# Mutating a minibinder against a Flavobacteriaceae membrane-binding protein

The target, a membrane-binding protein from Flavobacteriaceae or possibly one domain of it: MRKIIIFSLLLAITYTVNAQQLRYVPGGAAKLFPTGWHKFVSQGVTFDVEVANGSLVKGNVKWLDNSTYSGSFANNEISGKGTYTWNNGERYEGSFKKNERSGKGTMYMKDGTKFSGKWKNNKKNGKGKLWDKDGNLTAVGVWKDDVLVEEKKNKK

The starting design, a 65-residue minibinder: MYIEDLNLYVEGKKKEFRIRIYKDGKLLKEFIIKDVKDFDLDGKDISDEVVKRFKEVIKEFFEKQ

The two are predicted to dock like this:
Amino acid sequence: MRKIIIFSLLLAITYTVNAQQLRYVPGGAAKLFPTGWHKFVSQGVTFDVEVANGSLVKGNVKWLDNSTYSGSFANNEISGKGTYTWNNGERYEGSFKKNERSGKGTMYMKDGTKFSGKWKNNKKNGKGKLWDKDGNLTAVGVWKDDVLVEEKKNKK
Amino acid sequence: MYIEDLNLYVEGKKKEFRIRIYKDGKLLKEFIIKDVKDFDLDGKDISDEVVKRFKEVIKEFFEKQ
Repeated sequence: MRKIIIFSLLLAITYTVNAQQLRYVPGGAAKLFPTGWHKFVSQGVTFDVEVANGSLVKGNVKWLDNSTYSGSFANNEISGKGTYTWNNGERYEGSFKKNERSGKGTMYMKDGTKFSGKWKNNKKNGKGKLWDKDGNLTAVGVWKDDVLVEEKKNKK
Repeated sequence: MYIEDLNLYVEGKKKEFRIRIYKDGKLLKEFIIKDVKDFDLDGKDISDEVVKRFKEVIKEFFEKQ
């Protein structure tokens, strides 16, 4: 069966429940290209990327919903340093691992707030800081699975 | 591979591998490569057989130009 219908329904659900997942990278077609910089479309996804030994190295990807990624790859997955922009305008800049936010990074939310800190498996996890839309620091502490569990109230 | 002036659109589904070759926005040729095992472009890899078949198709295309 074709997977197109399931993909569209997942996008709608993600918007209402969890909009923070990264799009899948259909990078297998990189194996068709010699080492060097290439522009191609595969499975509806636009690639403008460096390929080496049949694998994605770095570059730019644009999905049909206008989400984008710019940065590094490993094992044809989003990995290393980069910037991912969702179709709603939210943006993450920082480290990735296995197509997930992981390590140090900054998330810019649609309402103008931002969070900078540690990530694991796409969730805030570890030390971090939160700013409001006006640039005022509003929280400093430790997050666990997106939940602030320790707040430092007198050390801004 | 000598495809710098060409845009490639690649689509795979079970056992078929479709290639559309464009130049300056115009479709020049479309190929469907059949008889490939367990091909899945939405995965991380493609088989060496598909790679070999692709290279043969591209070589034949350029030899007939």

The site comprised a helical stretch of the target around Gly27 to Leu32, a strand from Lys39 to Ser42, and the loop residues Tyr24, Pro26, Phe33 and Gln43. All structures were predicted, and every binding outcome was inferred from them without any measurement.

The starting design could not be placed reliably on the target. Each variant was made by mutating the best design so far, the incumbent, and was compared with it.

## L8F

L8F, in the binder's first strand, was expected to enhance affinity. A defined complex appeared, with Phe8 against target Phe33 and its backbone hydrogen-bonded to target Lys39 and Val41. Contact between the aromatic rings may have helped the strands pair. This variant became the incumbent.

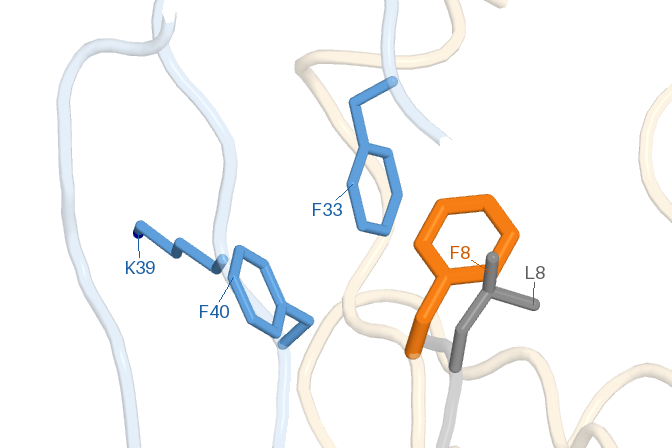
L8F near target Phe33, Lys39 and Phe40, with the old side chain gray, the new one orange and target residues blue. Here and below, any dashes link polar atoms that lie close in one sampled model; only those that persist from model to model count as bonds in the text.

## K44S

The loop mutation K44S was expected to reduce affinity. Lys44 had rested against target Glu77, whereas the short serine only grazed target Tyr24 and Gly28. Binder Glu4 and Asn7 also lost their contacts with target His38 and Lys39, suggesting a wider loosening. The incumbent stayed.

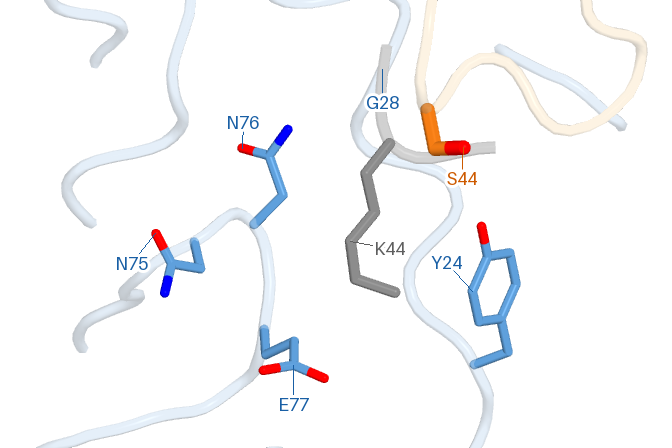
K44S with target Tyr24, Gly28, Asn75, Asn76 and Glu77.

## K44S/S47G

Together, K44S/S47G were expected to enhance affinity. Ser44 again gave up target Glu77, neither serine nor glycine at 47 made steady contact, and binder Ile46 lost a backbone hydrogen bond to target Lys31. The contacts did not explain the gain. Since K44S alone had done worse, Gly47 made the difference, perhaps by freeing the loop's backbone. Both mutations were carried forward.

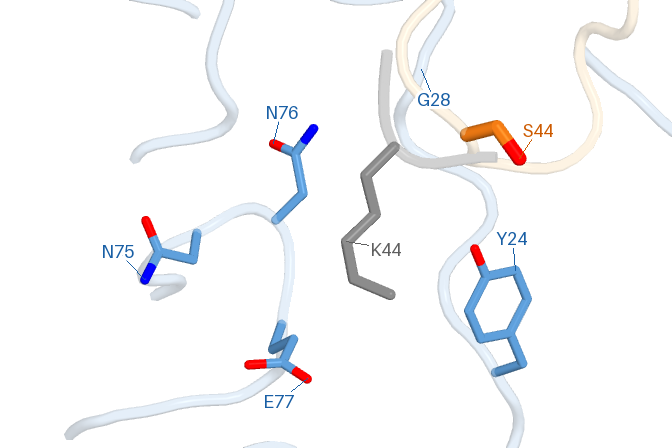
K44S from the double variant, with target Tyr24, Gly28, Asn75, Asn76 and Glu77.

## D5K

D5K was expected to reduce affinity sharply. Asp5, in the first strand, had no steady target contact, yet reversing its charge left the binder without a reliable placement. No lost contact accounted for this, and the mutation was dropped.

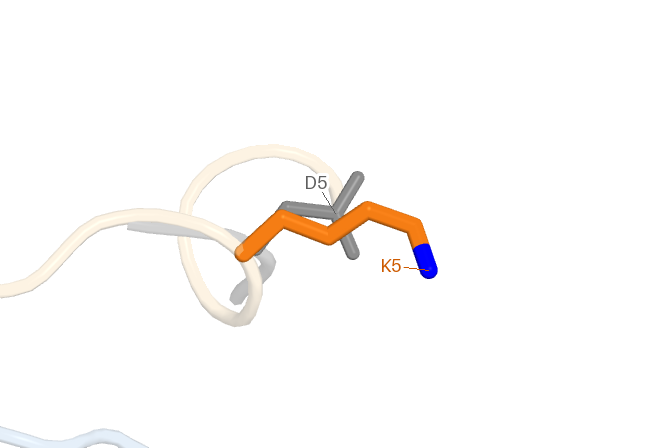
D5K, with no target residue close enough to draw.

## D42R

A large reduction in affinity was expected from D42R. The loop residue Asp42 had lightly touched target Tyr24, Pro26 and Gln43, and with arginine no dependable complex emerged. A long, positive side chain may have suited this corner poorly. The incumbent stood.

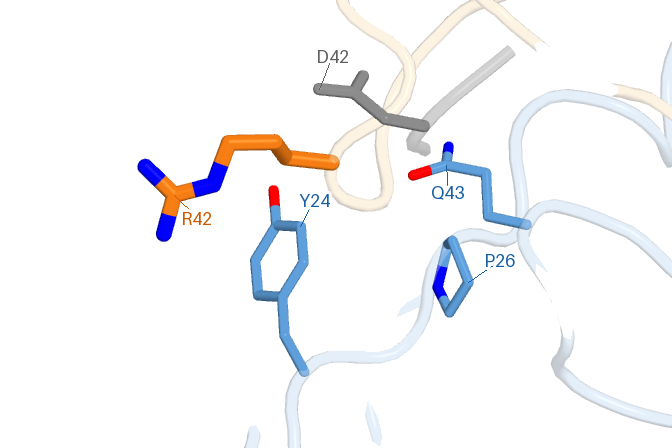
D42R with target Tyr24, Pro26 and Gln43.

## F17L

F17L, in the second strand, was expected to reduce affinity greatly. Phe17 had lain against target Leu32, and with leucine the binding geometry became uncertain. Although still hydrophobic, the smaller side chain perhaps could not fill the same space. It was not kept.

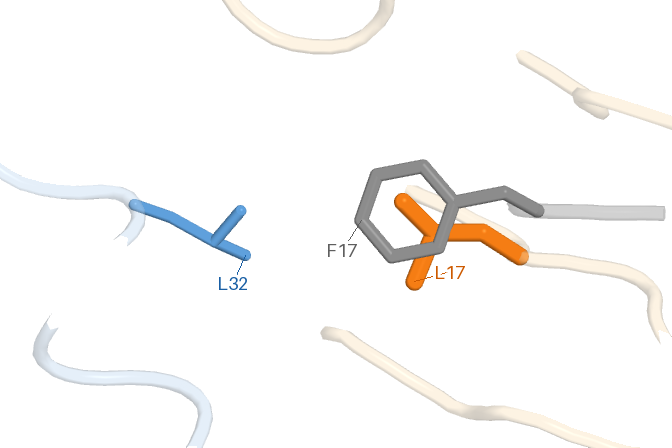
F17L beside target Leu32.

## D42R/F62Y

The pair D42R/F62Y was expected to reduce affinity steeply. Asp42's light contacts were again replaced by an unresolved complex, while Phe62, in the binder's helix, had never held the target steadily. Tyrosine there did not rescue D42R, though its own effect remained unknown. Both were discarded.

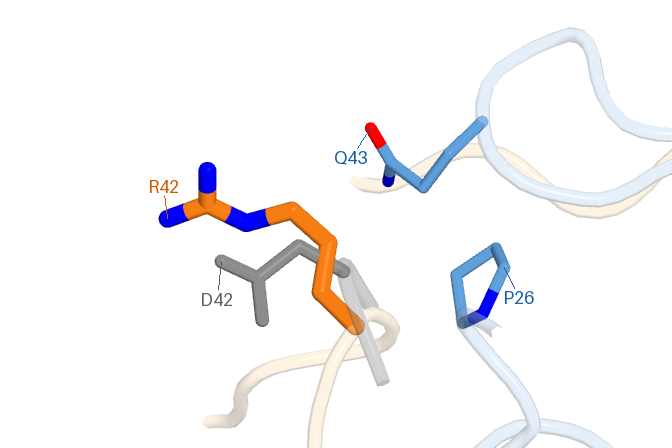
D42R from the double variant, with target Pro26 and Gln43.

## D42L

With D42L, affinity was expected to fall a long way. Leucine, like arginine, left no trustworthy placement, so added positive charge could not be the whole explanation. The loop seemed to need aspartate's short, polar, acidic side chain near target Tyr24, Pro26 and Gln43. Asp42 stayed.

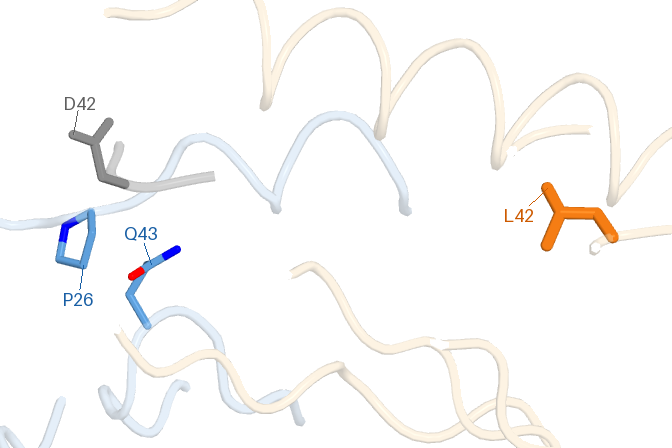
D42L laid onto the earlier design's pose, with target Pro26 and Gln43.

## V50I/F54Y

V50I/F54Y, both in the helix, were expected to reduce affinity severely. Val50 had brushed target Leu32, and Phe54 had sat against target Leu32 and Phe33. The variant could not be docked with confidence. Extra bulk or a hydroxyl in this nonpolar patch might have been responsible, but the two were not separated. Neither was retained.

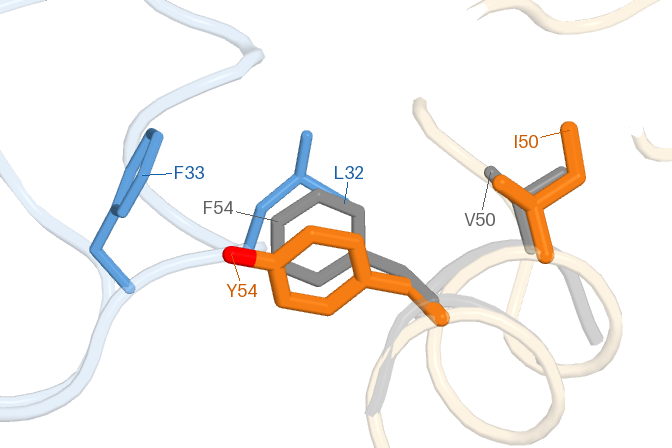
V50I/F54Y laid onto the earlier design's pose, with target Leu32 and Phe33.

## Y9Q

Y9Q was expected to bring a major reduction in affinity. Tyr9, in the first strand, had covered target Val41, and glutamine yielded no convincing complex. A flexible amide was probably a poor substitute for a broad ring against valine. The incumbent was unchanged.

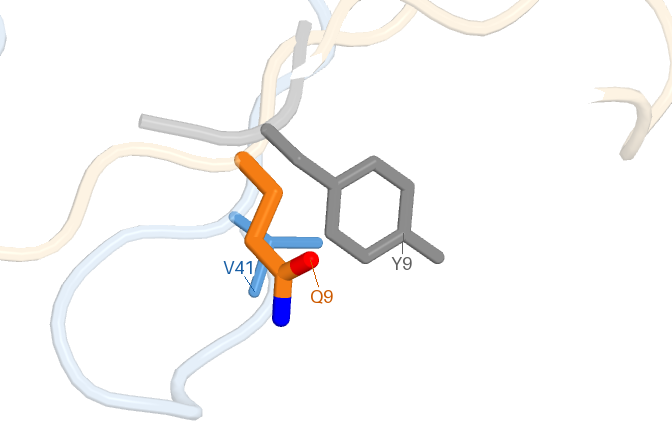
Y9Q beside target Val41.

## F54H

On its own, F54H was expected to reduce affinity drastically. Phe54's contact with target Leu32 and Phe33 gave way to an uncertain placement. Histidine kept a ring but made it smaller and more polar, suggesting that this patch preferred a large nonpolar face. Phe54 remained.

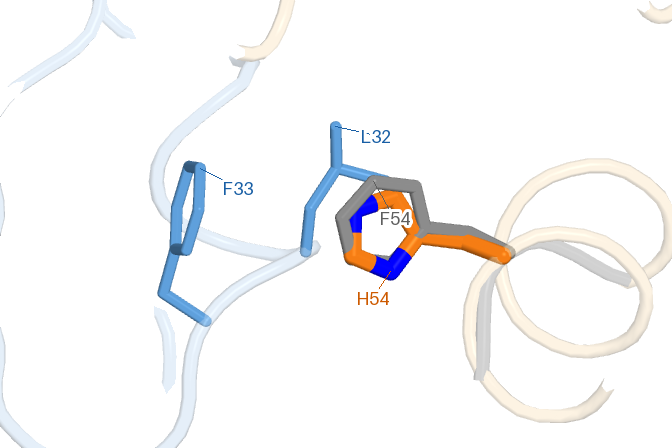
F54H laid onto the earlier design's pose, with target Leu32 and Phe33.

## E4D

Affinity was expected to drop heavily with E4D. Glu4 had leaned on target His38, and aspartate left the complex undefined despite its identical charge. Aspartate is shorter and generally less suited to strands, so it may have unsettled this one. It was set aside.

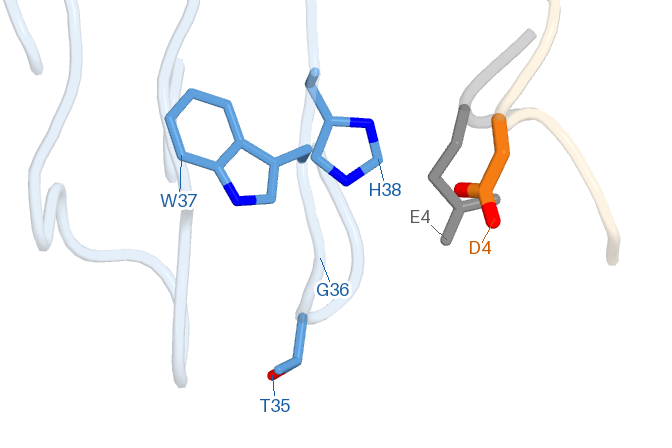
E4D with target Thr35, Gly36, Trp37 and His38.

## I3L/D45F

I3L/D45F were expected to enhance affinity greatly. In the first strand, Ile3 had touched target Pro34, and Leu3 reached His38 as well. In the loop, Asp45's salt bridge with target Lys31 gave way to a faint contact between Phe45 and target Gly28, while binder Ile46 regained its backbone hydrogen bond to Lys31.

Broader strand contact or a better-seated loop could have outweighed the lost salt bridge, but neither mutation could be credited alone. This variant became the incumbent.

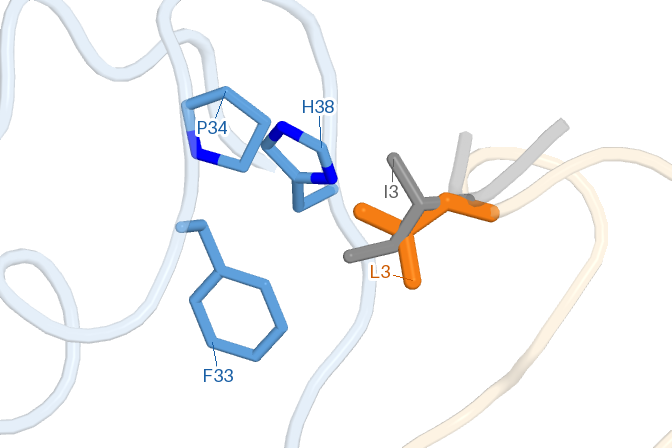
I3L from the double variant, with target Phe33, Pro34 and His38.

## E4I

E4I was expected to enhance affinity, and the binder shifted on the target. Glu4 had touched target His38, whereas Ile4 formed a backbone hydrogen bond with target Val41. Binder Leu3 moved from target Pro34 and His38 onto Lys39, Phe40 and Val41, and binder Asn7 left target Lys39.

Isoleucine, branched at its beta carbon, favors strands and may have encouraged this new pairing. That reading also fitted the poor result with aspartate. The mutation was carried forward.

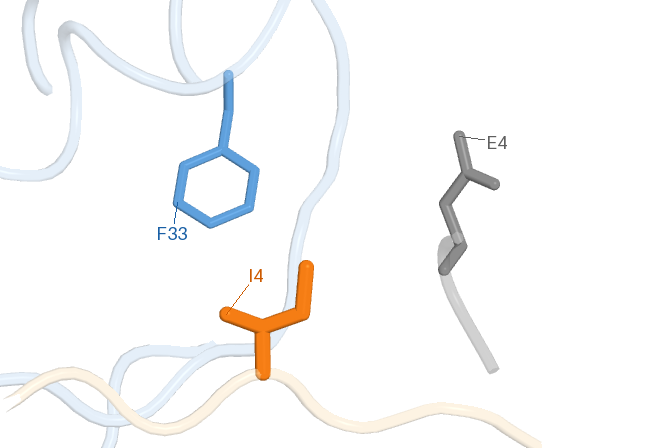
E4I near target Phe33, with the old binder laid onto the new pose.

## V51K/F54L

A pronounced reduction in affinity was expected for V51K/F54L. From the helix, Val51 had contacted target Lys31 and Leu32, and Phe54 target Leu32 and Phe33. The variant had no reliable binding geometry. It put a positive charge near Lys31 and removed an aromatic ring, either of which could have hurt. Both mutations were rejected.

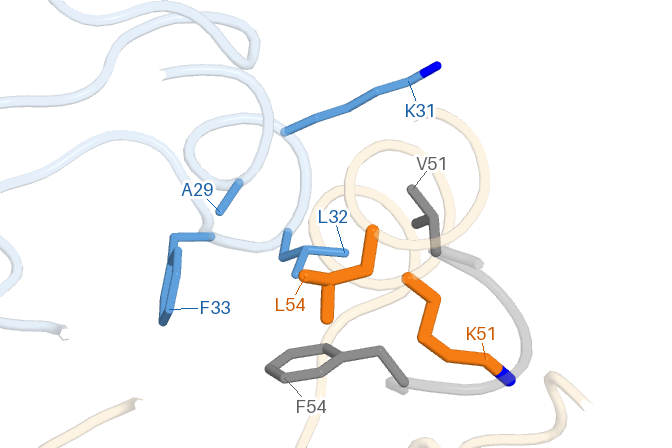
V51K/F54L laid onto the earlier design's pose, with target Ala29, Lys31, Leu32 and Phe33.

## L41A/G47W

The loop mutations L41A/G47W were expected to reduce affinity substantially, and no credible complex remained. Leu41 had made a backbone hydrogen bond to target Gln43, and Gly47 had skimmed target Lys31. Alanine might have supported the loop less well, or tryptophan might have crowded the target's helix. The variant could not distinguish these, and the incumbent held.

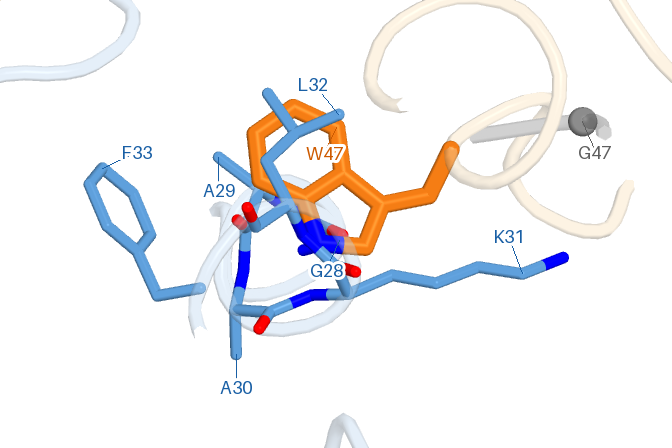
G47W from the double variant, laid onto the earlier design's pose, with target Gly28 through Phe33.

## L6Y

L6Y was expected to reduce affinity by a wide margin. Leu6 had nestled against target Leu32 and Ser42 while its backbone paired with target Val41 and Gln43. With tyrosine the placement became unreliable, plausibly because the larger ring could not fit without disturbing that pairing. Leu6 was retained.

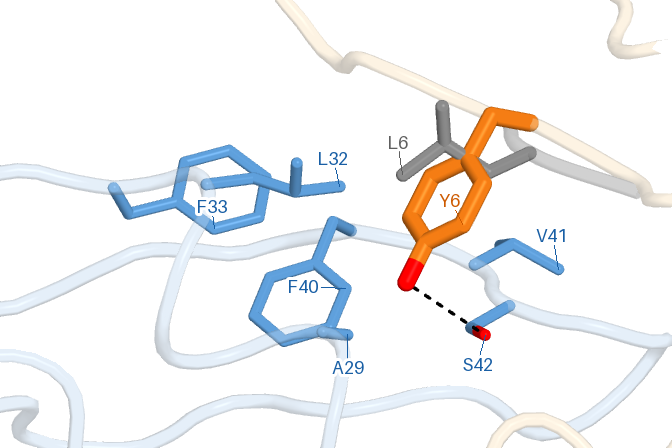
L6Y with target Ala29, Leu32, Phe33, Phe40, Val41 and Ser42.

## The final design

The best design overall carried I3L/E4I/L8F/K44S/D45F/S47G: MYLIDLNFYVEGKKKEFRIRIYKDGKLLKEFIIKDVKDFDLDGSFIGDEVVKRFKEVIKEFFEKQ

It had a confidently predicted interface and was expected to have far higher affinity than the start.

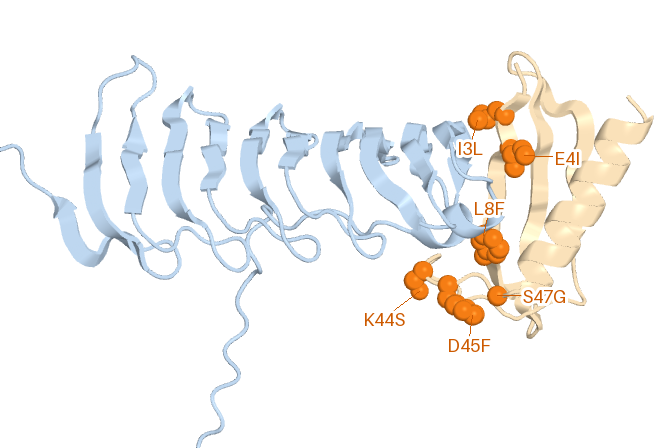
The whole final complex, with the target pale blue, the binder pale orange and side chains that differ from the start as orange spheres.

## What this target wants

The predictions favored a binder strand paired along the target's strand. Binder Ile4 and Leu6 made backbone hydrogen bonds with target Val41, and Leu6 and Phe8 with target Gln43, while Leu3 covered target Lys39 to Val41. Hydrophobic, strand-compatible side chains suited these positions, with leucine preferred over tyrosine at 6.

They also favored a nonpolar cover for target Leu32, supplied by binder Leu6, Ile46, Val51 and Phe54, the last reaching target Phe33 too. Every variant that replaced Phe54 fared far worse.

Around these sat polar anchors. Binder Asp42 hydrogen-bonded to target Tyr24, and Asp48 formed a salt bridge with target Lys31. The binder's backbone at Leu41, Gly43 and Ile46 bonded to target Gln43, Gly27 and Gly28, and Lys31, respectively.

The predictions argued against aspartate at binder position 4, lysine at 5, arginine or leucine at 42, and histidine at 54. In the earlier pose, they also disfavored replacing the rings at 9 and 17 with glutamine and leucine.